# A nanobody against a putative cation transport regulator

The surface this nanobody covers is a mostly helical face, bordered by short strands and the C-terminal tail, of a putative conserved cation transport regulator (modular protein) from Candidatus Glomeribacter gigasporarum.

Target sequence: MPYQNLEELPDSIKKHLPAHAQHIYKAAFNQAWDEYQDAARRRDDASREETAHKVAWSAVKNQYEKNNETGQWKSKKSF

Starting nanobody: QVQLQESGGGLVQAGGSLRLSCAASGNLSSFNNMGWYRQAPGKEREFVAGIQSDGSTVYADSVKGRFTISRDNAKNTVYLQMNSLKPEDTAVYYCAVRLLRLGRGATVTTYWGQGTQVTVSS

Structure prediction before any mutation:
Amino acid sequence: MPYQNLEELPDSIKKHLPAHAQHIYKAAFNQAWDEYQDAARRRDDASREETAHKVAWSAVKNQYEKNNETGQWKSKKSF
Amino acid sequence: QVQLQESGGGLVQAGGSLRLSCAASGNLSSFNNMGWYRQAPGKEREFVAGIQSDGSTVYADSVKGRFTISRDNAKNTVYLQMNSLKPEDTAVYYCAVRLLRLGRGATVTTYWGQGTQVTVSS
């Protein structure tokens, strides 16, 4: 199910990602959700949703990194 | 395609200041990071400073407190204010844009400018 705003994002995402990373997550999730519509026709929505979450995390990880001690995400120090 | 145009380089005495500009044109998404790298003769290109579209910044330790990166999102332009310049800051400075491409499998493409020479004399 595509997200209309940041408030609709999963609590774990809202809790651990700064606002800009949440915007990246939302945009990447929604685009992947649309792109996998046909590929998910023979599968349940959990497979489509799981794929969209994986793409969204990949997009976030391109620019953000996790602090393993706090679980909080921050922008990468290198470009 | 994204095209980058640097300006503001030149010759300056130690302790002086310069301001570099880089204008980006083309199809830029809202999810781009802009930054500066530099390369001195005989050395590897090294990171100097970066700024995300939300204004978050990161600096190499060697320039912290002396250099300030900023951007104007309306103009798609990134600036590097360089103060208290030292001879070791002498290098070709390259503008870089990292564009996050959304789609099947998110990817990042890096675009580079042609570089602008900064020379700091003692």

Every structure and binding outcome here comes from computation, with nothing measured. Residues are numbered sequentially along each chain, without an antibody numbering scheme. Substitutions are always in the binder, and each round is compared with the current lead, initially the starting design.

## The helical face and the tail

Q: Round 1 pairs G50M in CDR2 with L102Q in CDR3. What happens?

A: The pair is predicted to destabilize the complex and is dropped. Binder Leu102 rests against target Ala27, Ala28 and Gln31, while Gly50 only grazes target Phe79. The variant has no reliable pose. A polar glutamine may suit the alanines poorly, or methionine may crowd the tail.

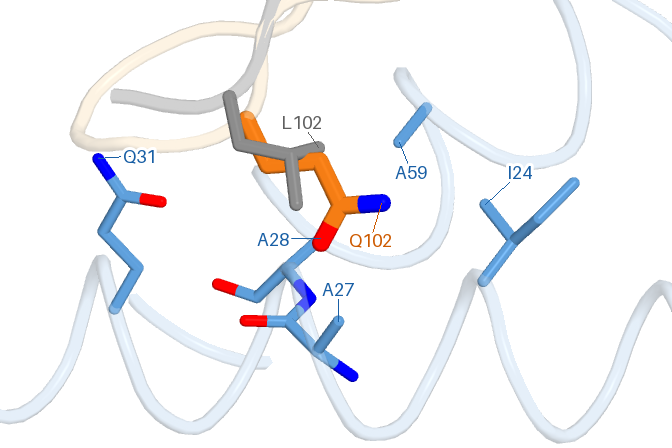
L102Q laid onto the earlier pose near target Ala27, Ala28 and Gln31, with the old side chain gray, the new one orange and target residues blue. Only one of the repeated predictions is pictured each time, with dashes for its possible hydrogen bonds; some don't hold up in repeat predictions, and the text doesn't count them.

Q: How does N33D + L102P + A106G fare in round 2?

A: It too is predicted to destabilize the complex, so the starting design stays. Binder Asn33 normally touches target Phe79, Leu102 the helix around target Ala27, and Ala106 target Ala59. No dependable pose emerges. Adding charge beside an aromatic ring, constraining the backbone and removing a methyl group are all possible costs.

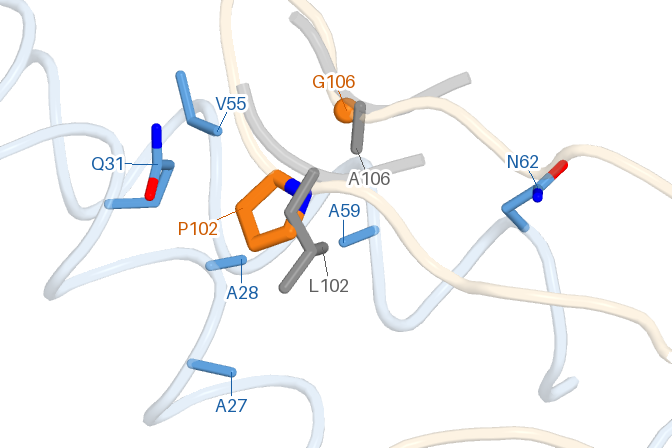
L102P and A106G, shown with target Ala27, Ala28, Gln31 and Ala59.

Q: Round 3 tries G35I in CDR1. What is the effect?

A: Predicted stability is essentially unchanged, and the substitution is not kept. Isoleucine presses against target Phe79, which glycine only brushed, and binder Leu100 gains contact with target Ile24. The contacts do not explain why this extra hydrophobic packing brings no benefit.

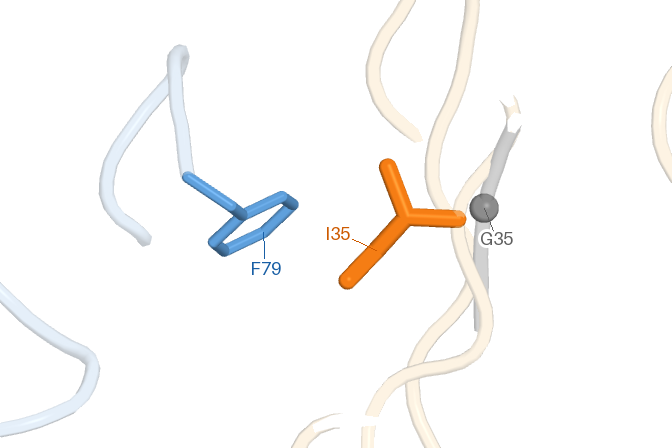
G35I beside target Phe79.

Q: What does G103T in CDR3 do in round 4?

A: This substitution is predicted to stabilize the complex, and it enters the current lead. Binder Gly103 skims target Gln31, Glu35 and Val55, whereas threonine settles against Gln31. Binder Phe31 also gains a backbone hydrogen bond to target Gln63. A small polar side chain plausibly suits the glutamine, though the benefit could arise at either site.

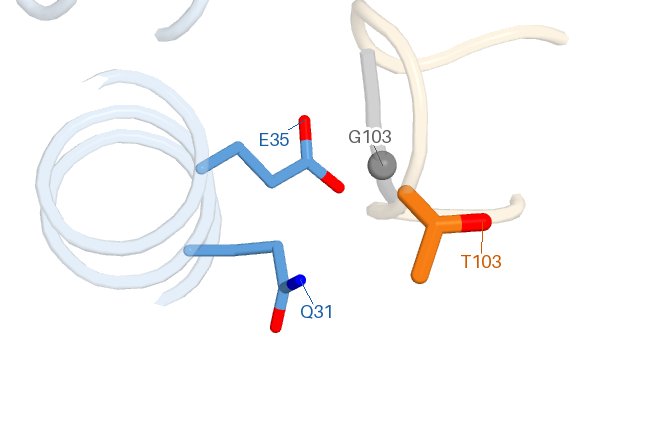
G103T with target Gln31 and Glu35.

Q: Round 5 makes L100F, also in CDR3. How does the complex respond?

A: Phenylalanine is predicted to destabilize it greatly and is discarded. Binder Leu100 lies against target Ala59, and the variant cannot be placed with confidence. Both side chains are hydrophobic, so shape is the likely problem: a broad, rigid ring may not fit where leucine does.

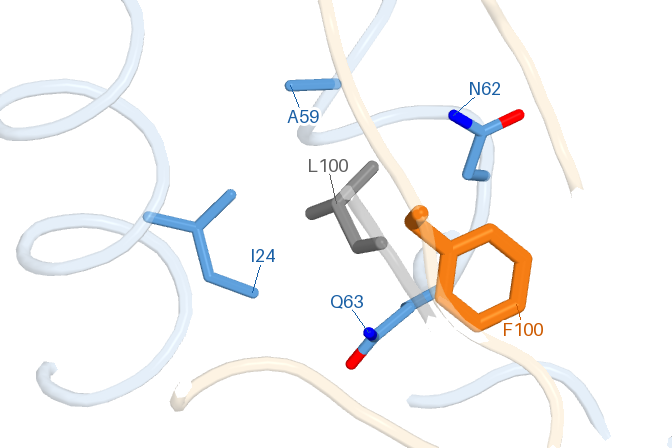
L100F laid onto the earlier pose among target Ile24, Ala59, Asn62 and Gln63.

Q: What comes of F31Q + A96R + A106L in round 6?

A: A large destabilization is predicted, and the current lead stands. Binder Phe31 covers target His20, His23, Ile24 and Ala27; Ala96 lightly touches target Phe79; and Ala106 meets target Ala59. The modelled pose becomes uncertain. Losing the aromatic ring could be responsible, as could crowding from either enlarged alanine position.

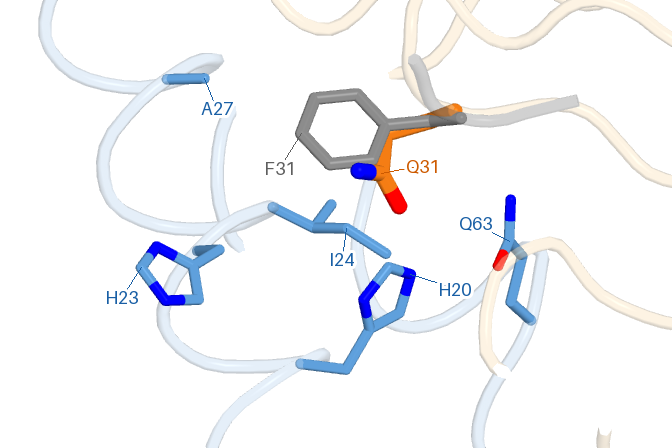
F31Q laid onto the earlier pose near target His20, His23, Ile24 and Ala27.

## CDR2 and its neighbours

Q: Round 7 introduces Q52R in CDR2. What follows?

A: Arginine is predicted to stabilize the complex and is carried forward. Like the glutamine, it hydrogen-bonds to the backbone of target Lys76, but it also lies against target Ser75 and Phe79. Its long side chain seems able to combine polar bonding with packing. That apparently outweighs the lost contacts of binder Val58 with target Lys77 and binder Arg98 with target Phe79.

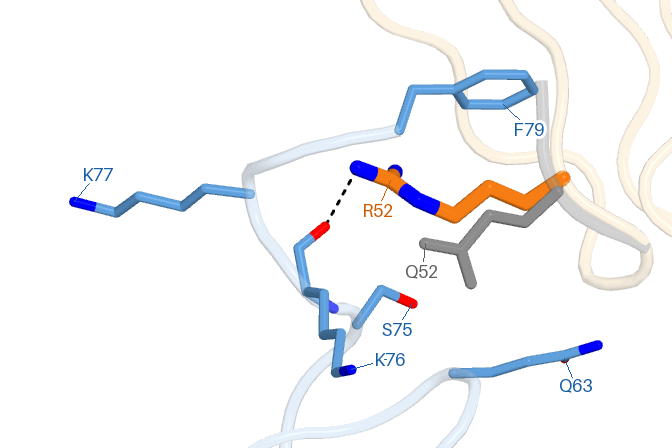
Q52R with target Ser75, Lys76 and Phe79.

Q: And S53R, one position along, in round 8?

A: Here arginine is predicted to destabilize the complex severely, so it is left out. Binder Ser53 hydrogen-bonds to target His20 and Gln63, and the variant finds no convincing pose. A site served by a short hydroxyl side chain may have no room for a long, charged one.

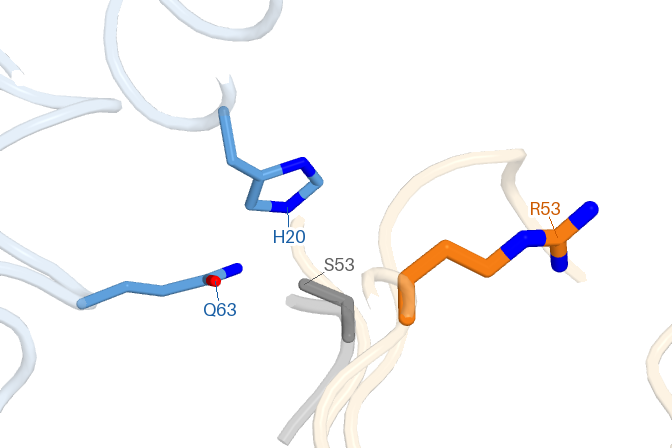
S53R near target His20 and Gln63.

Q: Round 9 tests S53M. What is the result?

A: Methionine is predicted to destabilize the complex, and serine stays. The hydrogen bonds to target His20 and Gln63 give way to a faint touch on His20. Binder Phe31, Leu100 and Thr103 also lose contact with target His20, Asn62 and Gln31, respectively. Taken with round 8, this suggests that position 53 needs to be small, and probably polar.

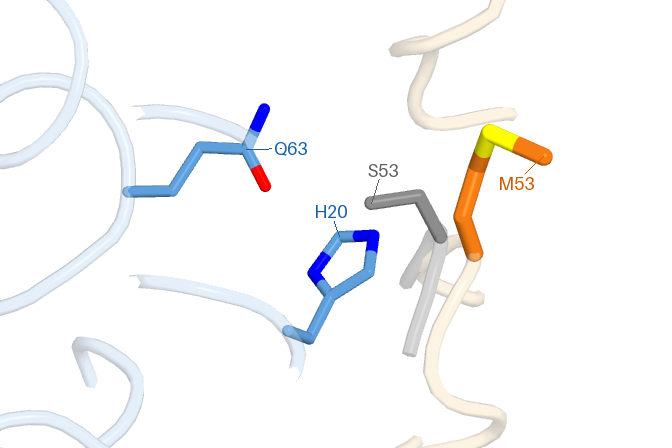
S53M near target His20 and Gln63.

Q: In round 10, N33I in CDR1 accompanies S56G in CDR2. How do they fare?

A: Together they are predicted to stabilize the complex, and both join the current lead. Binder Ile33 keeps asparagine's contact with target Phe79 and adds Gln63, while Gly56 gives up serine's slight touch on target Ser75. In the binder framework, Tyr37 gains a hydrogen bond to the Phe79 backbone and Phe47 reaches target Ser78. Binder Arg52 trades target Ser75 and Lys76 for Gln63, and Ser53 loses its bond to target His20. A hydrophobic partner for Phe79 is an appealing explanation, but neither substitution is tested alone.

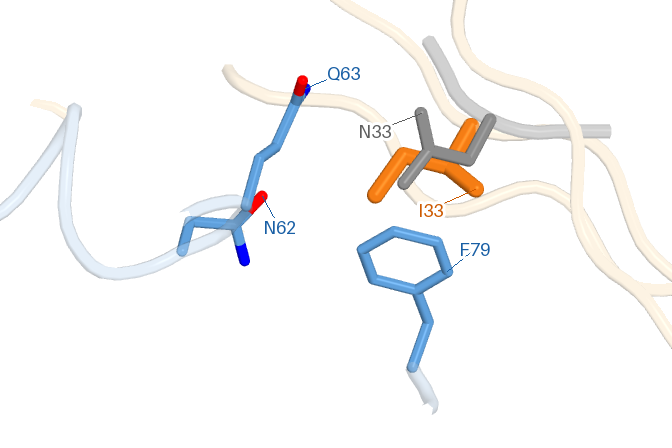
N33I with target Asn62, Gln63 and Phe79.

## CDR3 along the helices

Q: Round 11 combines N32D + T103G + G105V. What is the outcome?

A: The prediction is that they stabilize the complex, so all three are kept, undoing round 4's substitution. Binder position 32 loses its slight contact with target Gln63. Gly103 only skims the region around target Gln31, and Val105, like the glycine before it, merely brushes target Val55. Elsewhere, binder Arg52 and Ser53 engage target His20 as Phe31 lets go of it, and binder Arg104 gains packing against target Glu35. The benefit may be indirect, through loop shape, and cannot be assigned to one substitution.

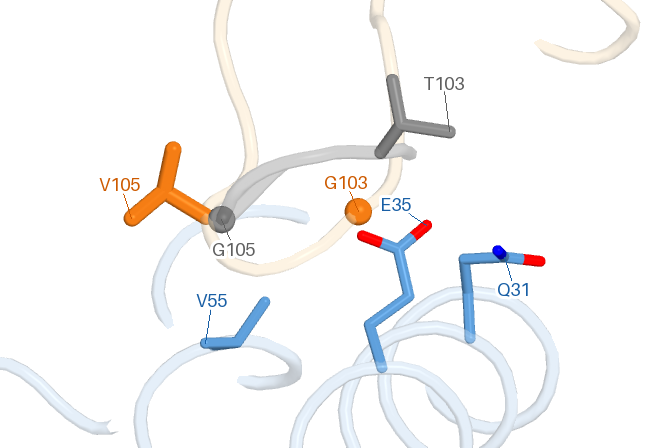
T103G and G105V with target Gln31, Glu35 and Val55.

Q: What does L102K do by itself in round 12?

A: Lysine is predicted to destabilize the complex sharply and is not adopted. Binder Leu102 had covered target Ala27, Ala28 and Gln31, and without it no trustworthy pose is found. The alanines offer a charged group no partner. A need for nonpolar packing here also fits rounds 1 and 2, although other substitutions cloud those results.

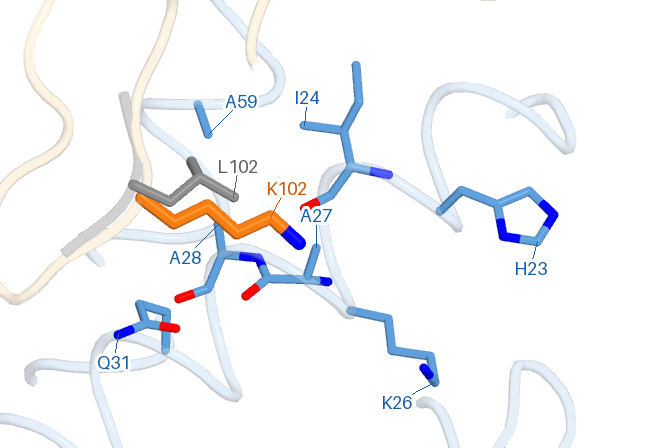
L102K laid onto the earlier pose near target Ala27, Ala28 and Gln31.

## The edges of the site

Q: Round 13 brings D54A + V58N + V108I. How does it compare?

A: The trio is predicted to destabilize the complex substantially and is set aside. Binder positions 54 and 108 still touch target His20 and Asn62, respectively. Asn58 keeps valine's contact with target Lys77 and hydrogen-bonds to Ser75, but leaves Phe79. Binder Arg52 loses Phe79 too, along with its hydrogen bonds to target Tyr64 and Ser75. These losses may outweigh the gains, which include a salt bridge from binder Asp61 to target Lys77.

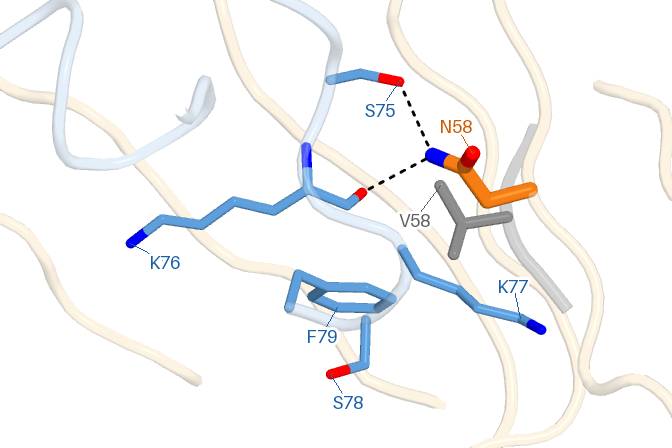
V58N beside target Ser75, Lys77 and Phe79.

Q: What about D54W + V58Q in round 14?

A: Strong destabilization is predicted, leaving the current lead in place. Binder Asp54 had met target His20, and Val58 target Lys77 and Phe79; the variant's placement is unresolved. As in round 13, a polar amide replaces the valine, but position 54 changes both times, so either site could be responsible.

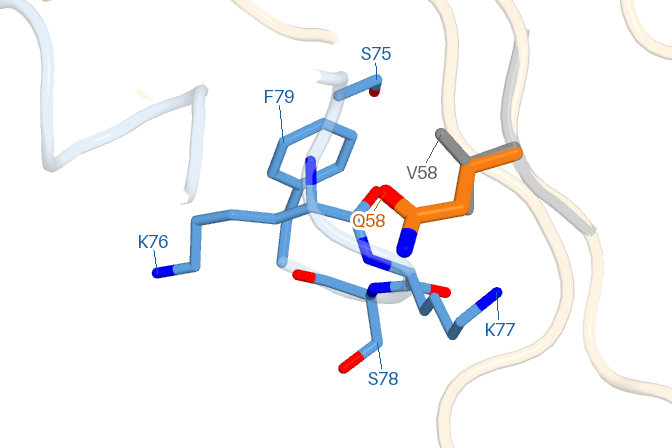
V58Q laid onto the earlier pose beside target Lys77 and Phe79.

Q: Round 15 makes R52Y + R104Y. What happens?

A: The two tyrosines are predicted to destabilize the complex markedly, and neither is kept. The pose shifts. Binder Arg52 had hydrogen-bonded to target Tyr64 and Ser75 and touched His20, Gln63 and Phe79, whereas Tyr52 meets only His23. Binder Arg104 had bonded to target Glu35 and Tyr36, largely through backbone atoms. Tyr104 still touches Tyr36 but otherwise engages target Arg43, Thr51 and Ser58. Binder Phe31 loses target His23, Ile24 and Gln63, suggesting that the new contacts do not make up for the original fit.

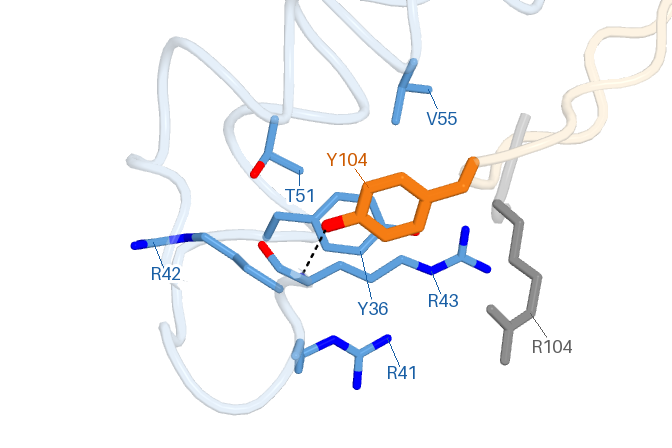
R104Y, with the old binder laid onto the new pose, near target Tyr36, Arg43 and Thr51.

Q: How does G50V + R104W fare in round 16?

A: This pair is predicted to destabilize the complex heavily and is also dropped. The pose moves again: binder position 50 grazes target Met1 instead of Phe79, and Trp104 exchanges arginine's contacts with target Glu35 and Tyr36 for a backbone hydrogen bond to target Lys61. Binder Phe47 loses target Phe79, and Arg52 loses packing against target Gln63 and Tyr64. Crowding at position 50 or the loss of Arg104 could each explain the shift.

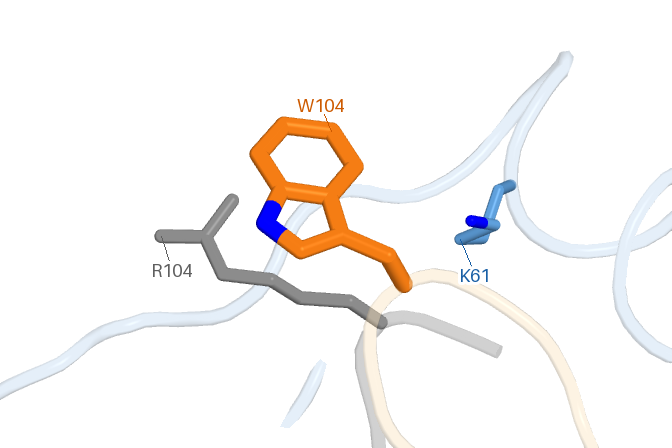
R104W, with the old binder laid onto the new pose, near target Lys61.

## The whole interface

The best design is the one from round 11, carrying N32D + N33I + Q52R + S56G + G105V. Its modelled interface is confident, and the complex is predicted to be far more stable than with the starting nanobody.

Best design: QVQLQESGGGLVQAGGSLRLSCAASGNLSSFDIMGWYRQAPGKEREFVAGIRSDGGTVYADSVKGRFTISRDNAKNTVYLQMNSLKPEDTAVYYCAVRLLRLGRVATVTTYWGQGTQVTVSS

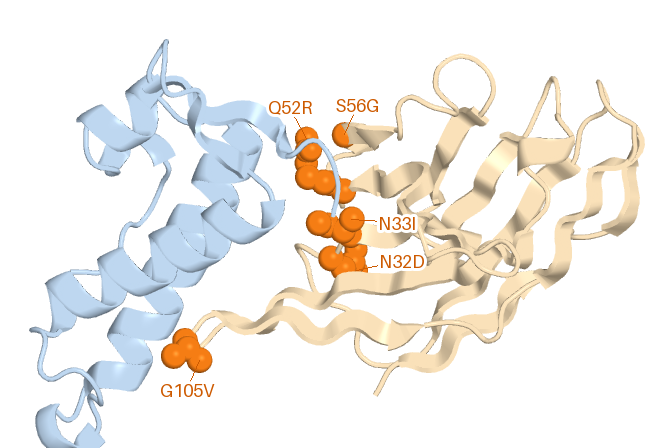
The whole final complex, with the target pale blue, the binder pale orange and side chains that differ from the start as orange spheres.

On the helices, the predictions favor fitted hydrophobic side chains: binder Leu102 against target Ala27 and Ala28, and Leu100 against Ala59. Binder Phe31 covers target His23, Ile24 and Ala27, though it is never changed alone. At the tail, they favor surrounding target Phe79 with binder Ile33, Phe47, Val58 and the long side chains of Arg52 and Arg98.

The favored polar contacts come from binder Arg52, reaching target Tyr64 and Ser75, and a small Ser53 bonding to target His20. Binder Arg104 also seems worth keeping beside target Glu35 and Tyr36, despite the like charge of nearby target Arg41.

The clearest things to avoid are lysine at binder position 102, phenylalanine at 100 and long side chains at 53. Larger residues at 50, amides at 58 and aromatics at 104 are also disfavored, but only on evidence from combined substitutions.